Nanobody design against a DksA C4-type domain-containing protein

A tryptophan stands out at this site: it sits in a loop, while the other residues of the binding surface lie on helices. The target is a DksA C4-type domain-containing protein, and the binder is a 114-residue nanobody. Every structure here is modelled, and every statement about binding rests on calculation rather than experiment.

Target sequence: MMSELEQLKEDICMKSFGRSRNLALAAGQCVKCGTYDLDFRDEPSQREYKLTVWCQSCQDDFFGLGSDGEIAWEEDED

Starting nanobody: QVQLQESGGGLVQAGGSLRLSCAASGSIFGFPLVGWYRQAPGKQREFVAISLFGHPDEAGSVKGRFTISRDNAKNTVYLQMNSLEPEDTAVYYCNVVRYDEEYWGQGTQVTVSA

Backbone model:
């Protein structure tokens, strides 16, 4: 039986991204951008995917990281 | 190693508003999942609201009255509580998750008088 917390995560993803979190996780898909390309640079990022169902690049965008996992210093806004 | 400090609790009359704050300090900056829970005397801790990568939702009992938000620059999570009812009286705890590790605050008391 799905807990209220898990139902809220599902509702958030449906509202915000138009995609079921539960189905995306089962299909190996990013719930935010929809990609099936789920290569992660390290195990912590993979654990983050199991929690959030976001791919590596979506996680990086949220945290302000470049594709190598380091802070993205090349941005114009600094 | 993250420390969470809740603040903003207190005594308020029914129909009033409070804004809780949860400031995170330590080596981790930014959390994909943050939330607020509450525990009233003699009851189990219950879920109040979450924010998944900045996209919020609330438990049915508080939907439309409480709003979770965050300020990433201050590494702080907020809970705006409006239209408070005596049933909202509880100790409120913030919770953050990073890399599947949970961190909890110490709790702040909210008391709503009739």
């Amino acid at each position: 039986m799905m807990s209220e917390l898990e139902q809220l995560k599902e509702d958030i993803c449906m509202k915000s991204f138009g995609r079921s979190r539960n189905l995306a996780l089962a299909a190996g898909q990013c719930v935010k951008c929809g990609t099936y390309d789920l290569d992660f640079r390290d195990e912590p990022s993979q654990r983050e995917y199991k929690l959030t169902v976001w791919c590596q690049s979506c996680q990086d965008d949220f945290f302000g990281l470049g594709s190598d996992g380091e802070i993205a210093w090349e941005e114009d806004e600094d | 190693q993250v420390q969470l400090q809740e603040s903003g609790g207190g005594l308020v009359q029914a129909g009033g508003s409070l804004r809780l704050s949860c400031a995170a300090s330590g080596s981790i900056f930014g959390f994909p999942l943050v939330g607020w829970y509450r525990q009233a005397p003699g009851k189990q801790r219950e879920f109040v609201a979450i924010s998944l990568f900045g996209h919020p939702d609330e438990a049915g009992s508080v939907k439309g009255r409480f709003t979770i938000s965050r300020d990433n620059a201050k590494n702080t999570v907020y809970l705006q509580m409006n239209s408070l009812e005596p049933e909202d009286t509880a100790v409120y705890y913030c919770n953050v998750v990073r890399y599947d590790e949970e961190y909890w605050g110490q709790g702040t008391q909210v008391t709503v008088s009739a």

Numbering runs sequentially along each chain, not by an antibody scheme. Edits are always in the binder, and target residues are marked as such. Each mutant is built on and compared with the reference, the best design so far, which is initially the starting nanobody.

1. L52→T + G54→F alters CDR2, where L52 packs against target I12 and T52, and G54 only grazes target F62. Predicted binding is greatly reduced. The model cannot place this mutant reliably, so there are no new contacts to interpret. Lost hydrophobic surface at 52 and crowding at 54 are both plausible causes.

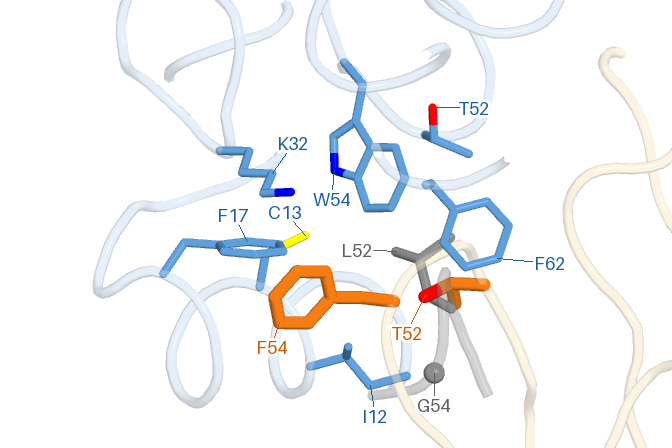
L52→T + G54→F near target I12, T52 and F62, with old side chains gray, new ones orange and target residues blue. Dashes in these pictures mark polar contacts in a single prediction; only those that persist from model to model count as bonds in the text.

2. P32→F + D57→L + Y99→Q touches all three CDRs. P32 rests on target E48, T52 and F63. D57 lies against target L8 and I12, near target D11, and forms a salt bridge with target K15. Y99 packs on target P44 and makes backbone hydrogen bonds to target R47 and E48. The mutant is predicted to bind more weakly. Its placement is uncertain, and no single edit can be blamed.

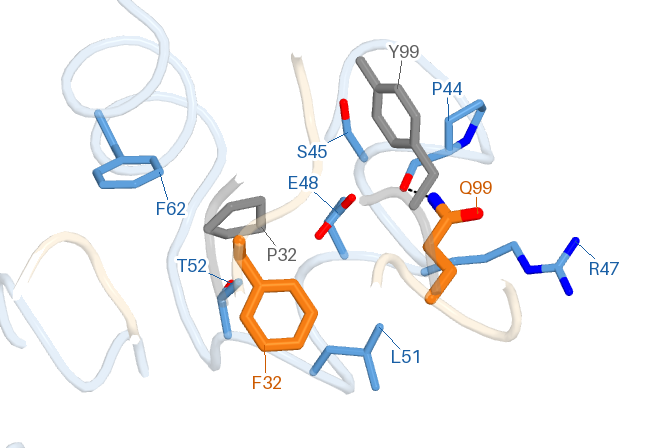
P32→F + Y99→Q beside target P44, E48 and T52.

3. P32→Y + A59→K + Y99→W enlarges the same proline and tyrosine, along with CDR2's A59, which scarcely reaches target E4. Predicted binding is weaker, again without a trustworthy docking geometry. Both mutants with an aromatic at 32 fare poorly, hinting at limited room, though each carries other edits.

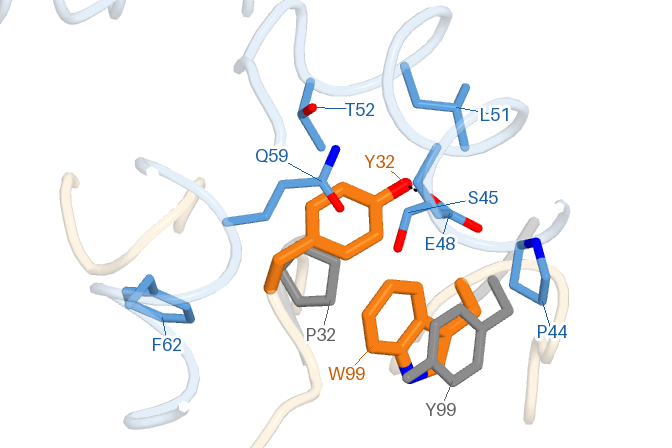
P32→Y + Y99→W with target P44, E48 and T52.

4. L52→F + Y99→F + D100→G replaces the leucine on target I12 and T52, the tyrosine on target P44, and a CDR3 aspartate lying against target R47. Predicted binding is greatly improved, and this mutant becomes the reference. F52 spans target K9, I12, R21 and L51. F99 keeps the tyrosine's contacts and adds packing on target E48 and F63, while G100 makes little contact. Nearby, F53 trades target F62 and F63 for F17. Broader packing by the two new rings probably helps, but the edits cannot be credited separately.

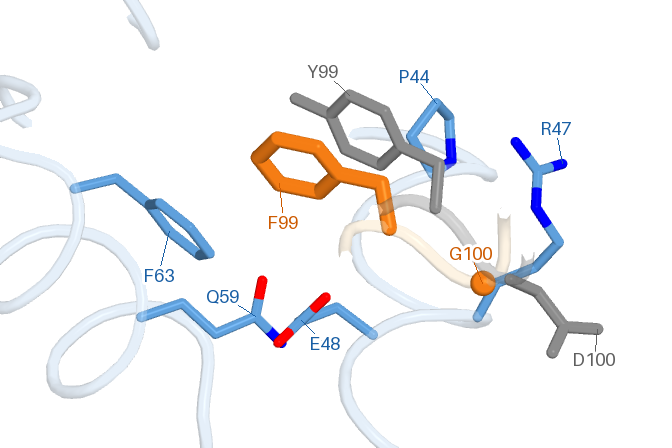
Y99→F + D100→G near target P44, R47, E48 and F63.

5. In H55→E + D57→H + R98→V, the outgoing H55 of CDR2 packs on target I12 and hydrogen-bonds to target S16. D57 touches target L8, and CDR3's R98 leans on target F63. Predicted binding is much weaker. All three new side chains keep the packing, but the bond to target S16 disappears, as does a backbone bond from framework G60 to target E4. Those polar losses may explain the drop.

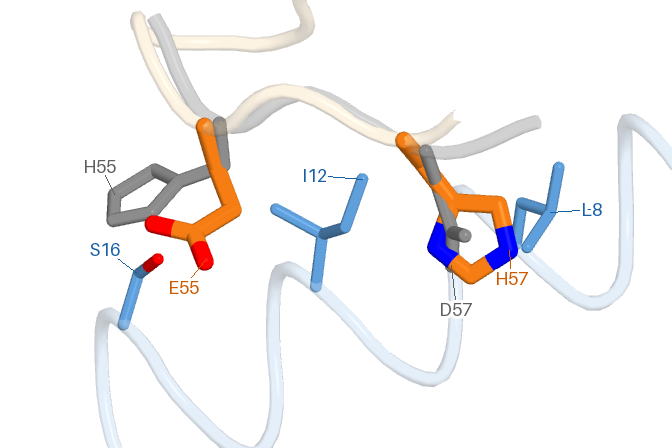
H55→E + D57→H alongside target L8, I12 and S16.

6. I28→T + L33→E changes CDR1, where I28 has no lasting target contact and L33 packs on target L51. Predicted binding is reduced. T28 remains uninvolved, while E33 leaves target L51 for a salt bridge with target K9, and neighbouring contacts shift. An ion pair may be poor compensation for hydrophobic packing here, since charged groups pay to shed their water.

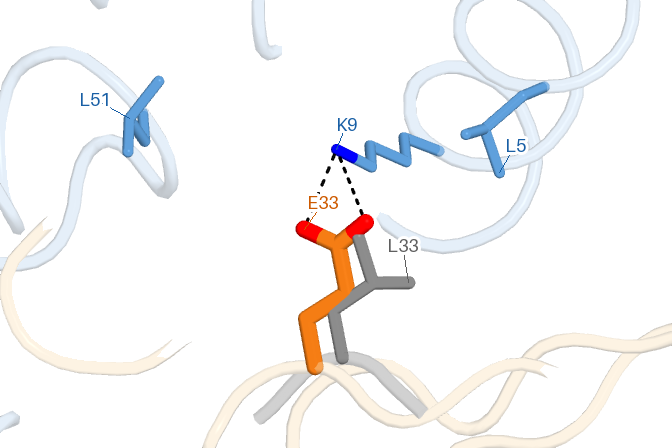
L33→E with target L5, K9 and L51.

7. G30→S adds a small polar side chain to a CDR1 position that just brushes target F62 and F63. Predicted binding is essentially unchanged, and the reference stays. Serine touches those rings as lightly as glycine does, so it seems to offer nothing new.

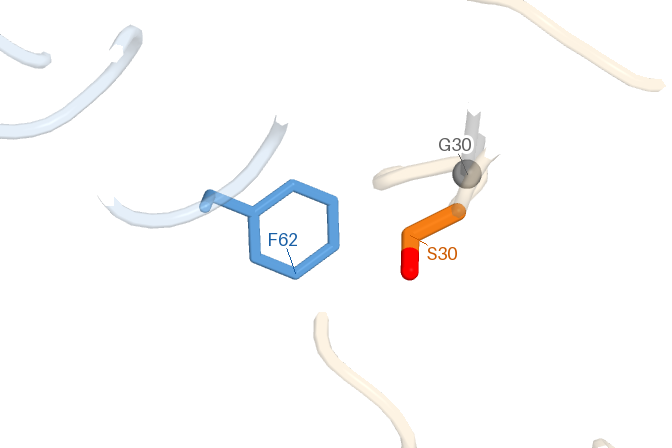
G30→S next to target F62.

8. F53→L shrinks the CDR2 residue that sits against target F17, T52 and the loop tryptophan, W54. The mutant is predicted to bind more tightly and takes over as the reference. Leucine keeps all three partners, so the contacts alone do not explain the gain. Because this is a lone edit, the credit is leucine's; it may fit between the target's rings more comfortably than a rigid phenyl group.

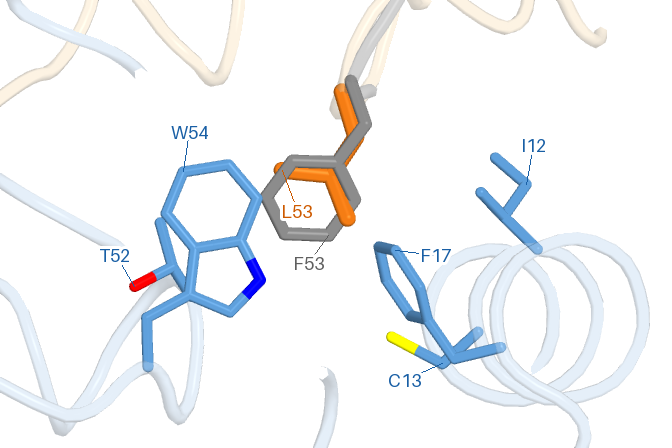
F53→L among target F17, T52 and W54.

9. P32→N + L53→I + G100→E replaces the proline on target L51, T52, F62 and F63, the leucine just introduced, and a glycine skimming target R47 and E48. Predicted binding is sharply reduced. N32 hydrogen-bonds to target E48 but loses target F62, and F99 loses target F63. I53 adds target I12 to its partners, and E100 hardly reaches target R47. Poorer packing on the target's phenylalanine pair may outweigh the new hydrogen bond.

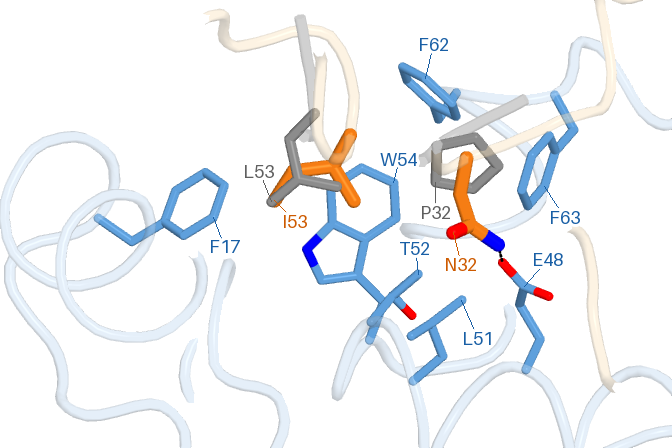
P32→N + L53→I near target F17, E48, W54, F62 and F63.

10. G30→L + D57→G swaps out the glycine beside target F62 and F63 and the aspartate packed on target L8. Predicted binding is stronger, and both edits pass into the new reference. L30 and G57 each touch the target only lightly, so the contacts offer no clear explanation. Removing a charge from beside a leucine could help, but neither edit is tested alone.

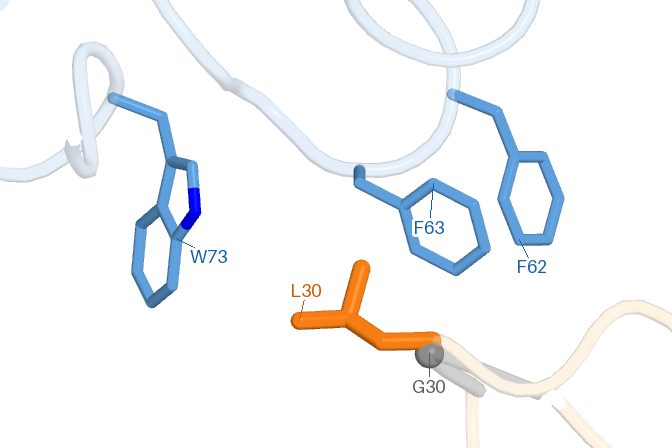
G30→L with target F62, F63 and W73.

11. F52→S + H55→L + A59→L falls entirely in CDR2. F52 covers target K9, I12, R21 and L51, H55 engages target I12 and S16, and A59 grazes target E4. This mutant is predicted to bind far more weakly. S52 retains only a faint touch on target I12, L55 cannot hydrogen-bond to target S16, and L59 finds no stable partner. The unedited L53 also loses all three of its partners, suggesting that the loop's residues hold one another in place.

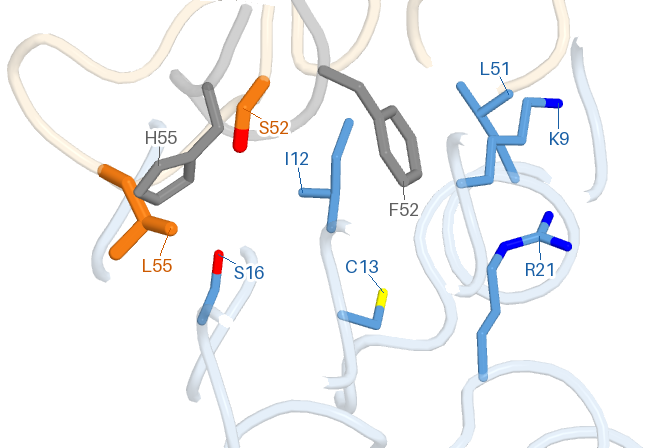
F52→S + H55→L facing target K9, I12, S16, R21 and L51.

12. P32→E puts a carboxylate where proline packs on target T52, F62 and F63. Predicted binding is much reduced. E32 loses target F62 and sits close to the like charge of target E48, while F99 slips off target P44 and E48. Repulsion probably contributes, but replacements of several kinds all appear in poorer mutants, so proline's compact, rigid ring may itself matter.

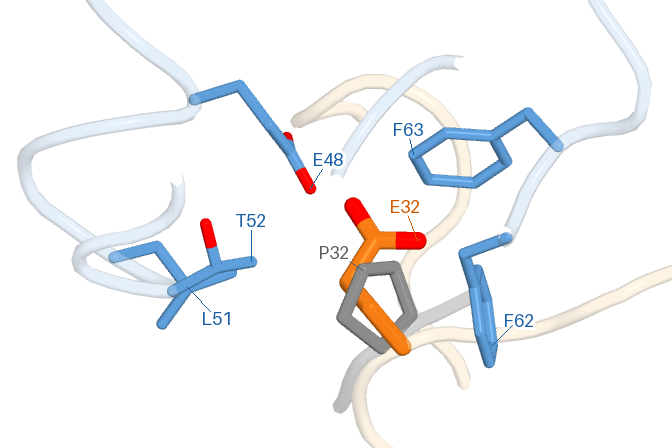
P32→E beside target E48, T52, F62 and F63.

13. L53→Q + G57→Y exchanges the leucine on target F17, T52 and W54 and the glycine close to target L8. Predicted binding is far weaker. Q53 loses target T52. Y57 gains packing on target L8, but F47, F52 and H55 lose packing on target L5, R21 and S16, respectively. A polar amide among aromatic rings and added bulk at 57 could each be costly.

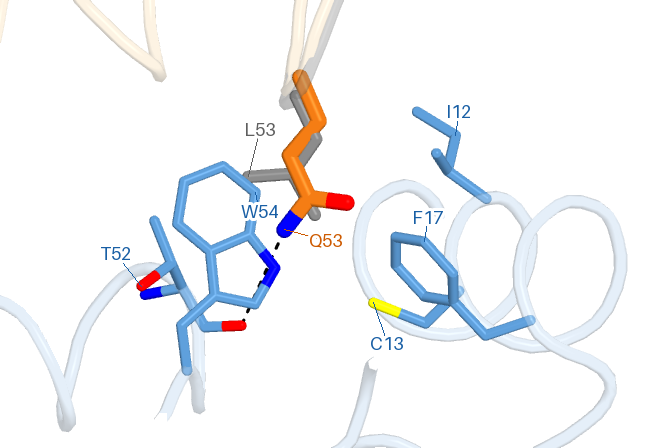
L53→Q amid target F17, T52 and W54.

14. G57→L + E101→D alters the same glycine and a CDR3 glutamate that barely meets target R47. The mutant is predicted to bind more weakly. D101 is as peripheral as the glutamate. L57 packs on target L8 and I12, but I50 loses target L8 and F52 loses target R21, so the leucine seems to displace existing contacts.

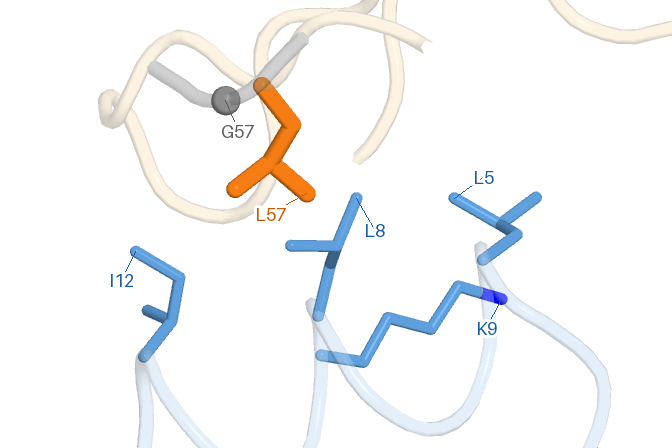
G57→L against target L8 and I12.

15. F31→L + F52→E + P56→V removes the ring spanning target K9, I12, R21 and L51, plus light contacts from F31 to target F62 and from P56 to target I12. Predicted binding is greatly reduced, and no dependable arrangement of the complex emerges. Glutamate might seem to suit the target's lysine and arginine, but it cannot supply the ring's broad nonpolar face, a likely though unisolated cause.

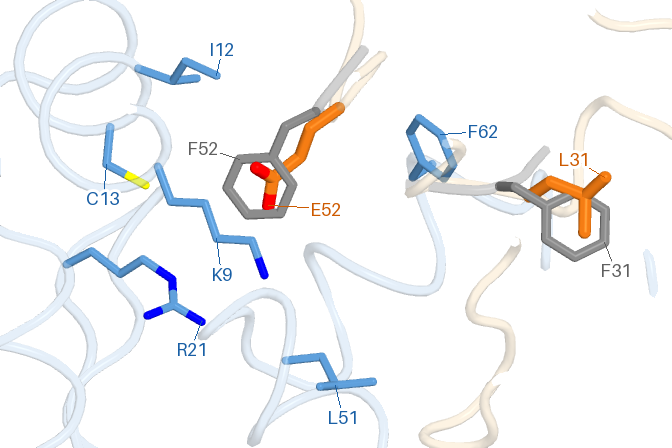
F31→L + F52→E with target K9, I12, R21, L51 and F62.

16. L30→R + H55→S + G57→D replaces the leucine near target F62 and F63, the histidine on target I12 and S16, and the glycine by target L8. Predicted binding is weaker. R30 packs on target F63 and hydrogen-bonds to its backbone, but S55 hardly reaches target S16 and D57 makes no persistent contact. Losing the histidine's bond and packing, and restoring the aspartate, may outweigh what arginine adds.

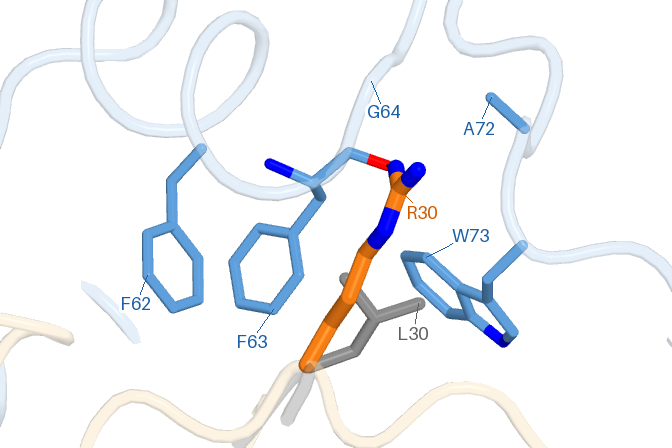
L30→R near target F62, F63 and G64.

17. G57→I changes only the glycine that skims target L8. Predicted binding is reduced. I57 packs on target L8 and I12, while I50 loses target L8 and H55 loses its packing on target S16. This isolated edit echoes mutant 14: a bulky side chain at 57 appears to gain contacts at its neighbours' expense.

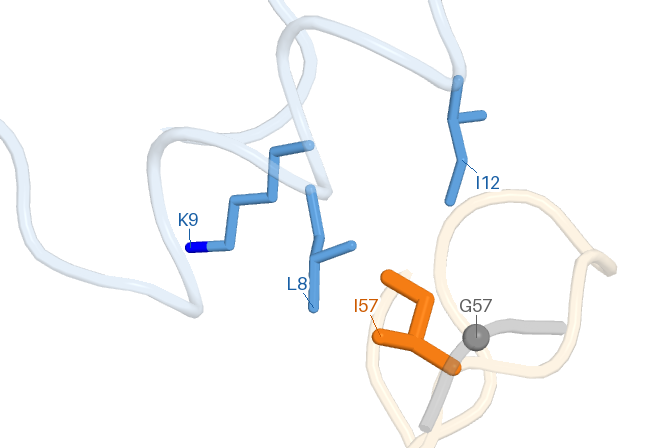
G57→I beside target L8, K9 and I12.

18. F99→H + G100→Y edits CDR3, where F99 packs on target P44, E48 and F63, and G100 lightly touches target R47 and E48. Predicted binding is about the same, so the reference is retained. H99 keeps target P44 and the backbone bonds but gives up the other packing. Y100 lies on target R47, K50 and L51, and salt bridges form from R98 to target E48 and from E101 to target R47. Gains and losses plausibly cancel.

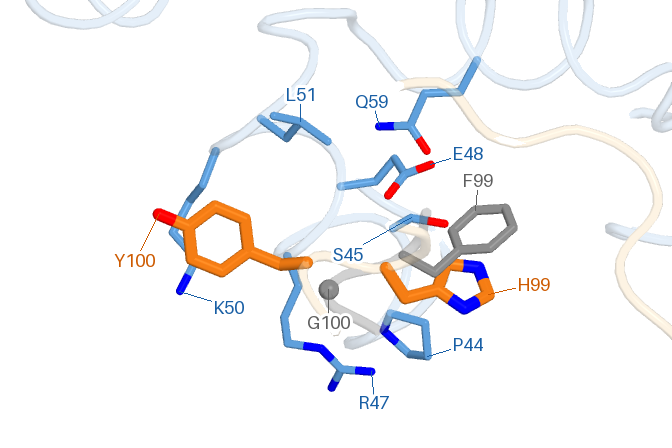
F99→H + G100→Y with target P44, R47, E48, K50 and L51.

The best design overall is mutant 10, which carries G30→L + L52→F + F53→L + D57→G + Y99→F + D100→G. Its interface is modelled with confidence, and it is predicted to bind much more tightly than the starting nanobody.

Final nanobody: QVQLQESGGGLVQAGGSLRLSCAASGSIFLFPLVGWYRQAPGKQREFVAISFLGHPGEAGSVKGRFTISRDNAKNTVYLQMNSLEPEDTAVYYCNVVRFGEEYWGQGTQVTVSA

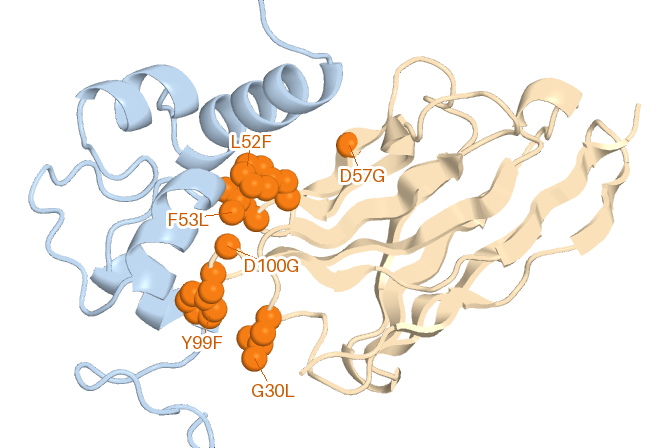
The final complex, with the target pale blue, the binder pale orange and side chains that differ from the start as orange spheres.

For this target, the predictions favor a largely hydrophobic interface centred on CDR2. They favor an aromatic at 52 across target K9, I12, R21 and L51, leucine at 53 against target F17, T52 and W54, and histidine at 55 bonding to target S16. The binder's F47 and I50 cover target L5 and L8, and its L33 and V97 meet target L51. Proline is preferred at 32, against target T52, F62 and F63. A ring at 99 packs on target P44 while its backbone bonds to target R47 and E48. Positions 30 and 100 appear more tolerant.

The predictions argue against negative charge at 32, bulky side chains at 57 and, less firmly because those edits come in groups, polar replacements at 33, 52 and 53. They favor a new contact only when it leaves the surrounding packing largely intact.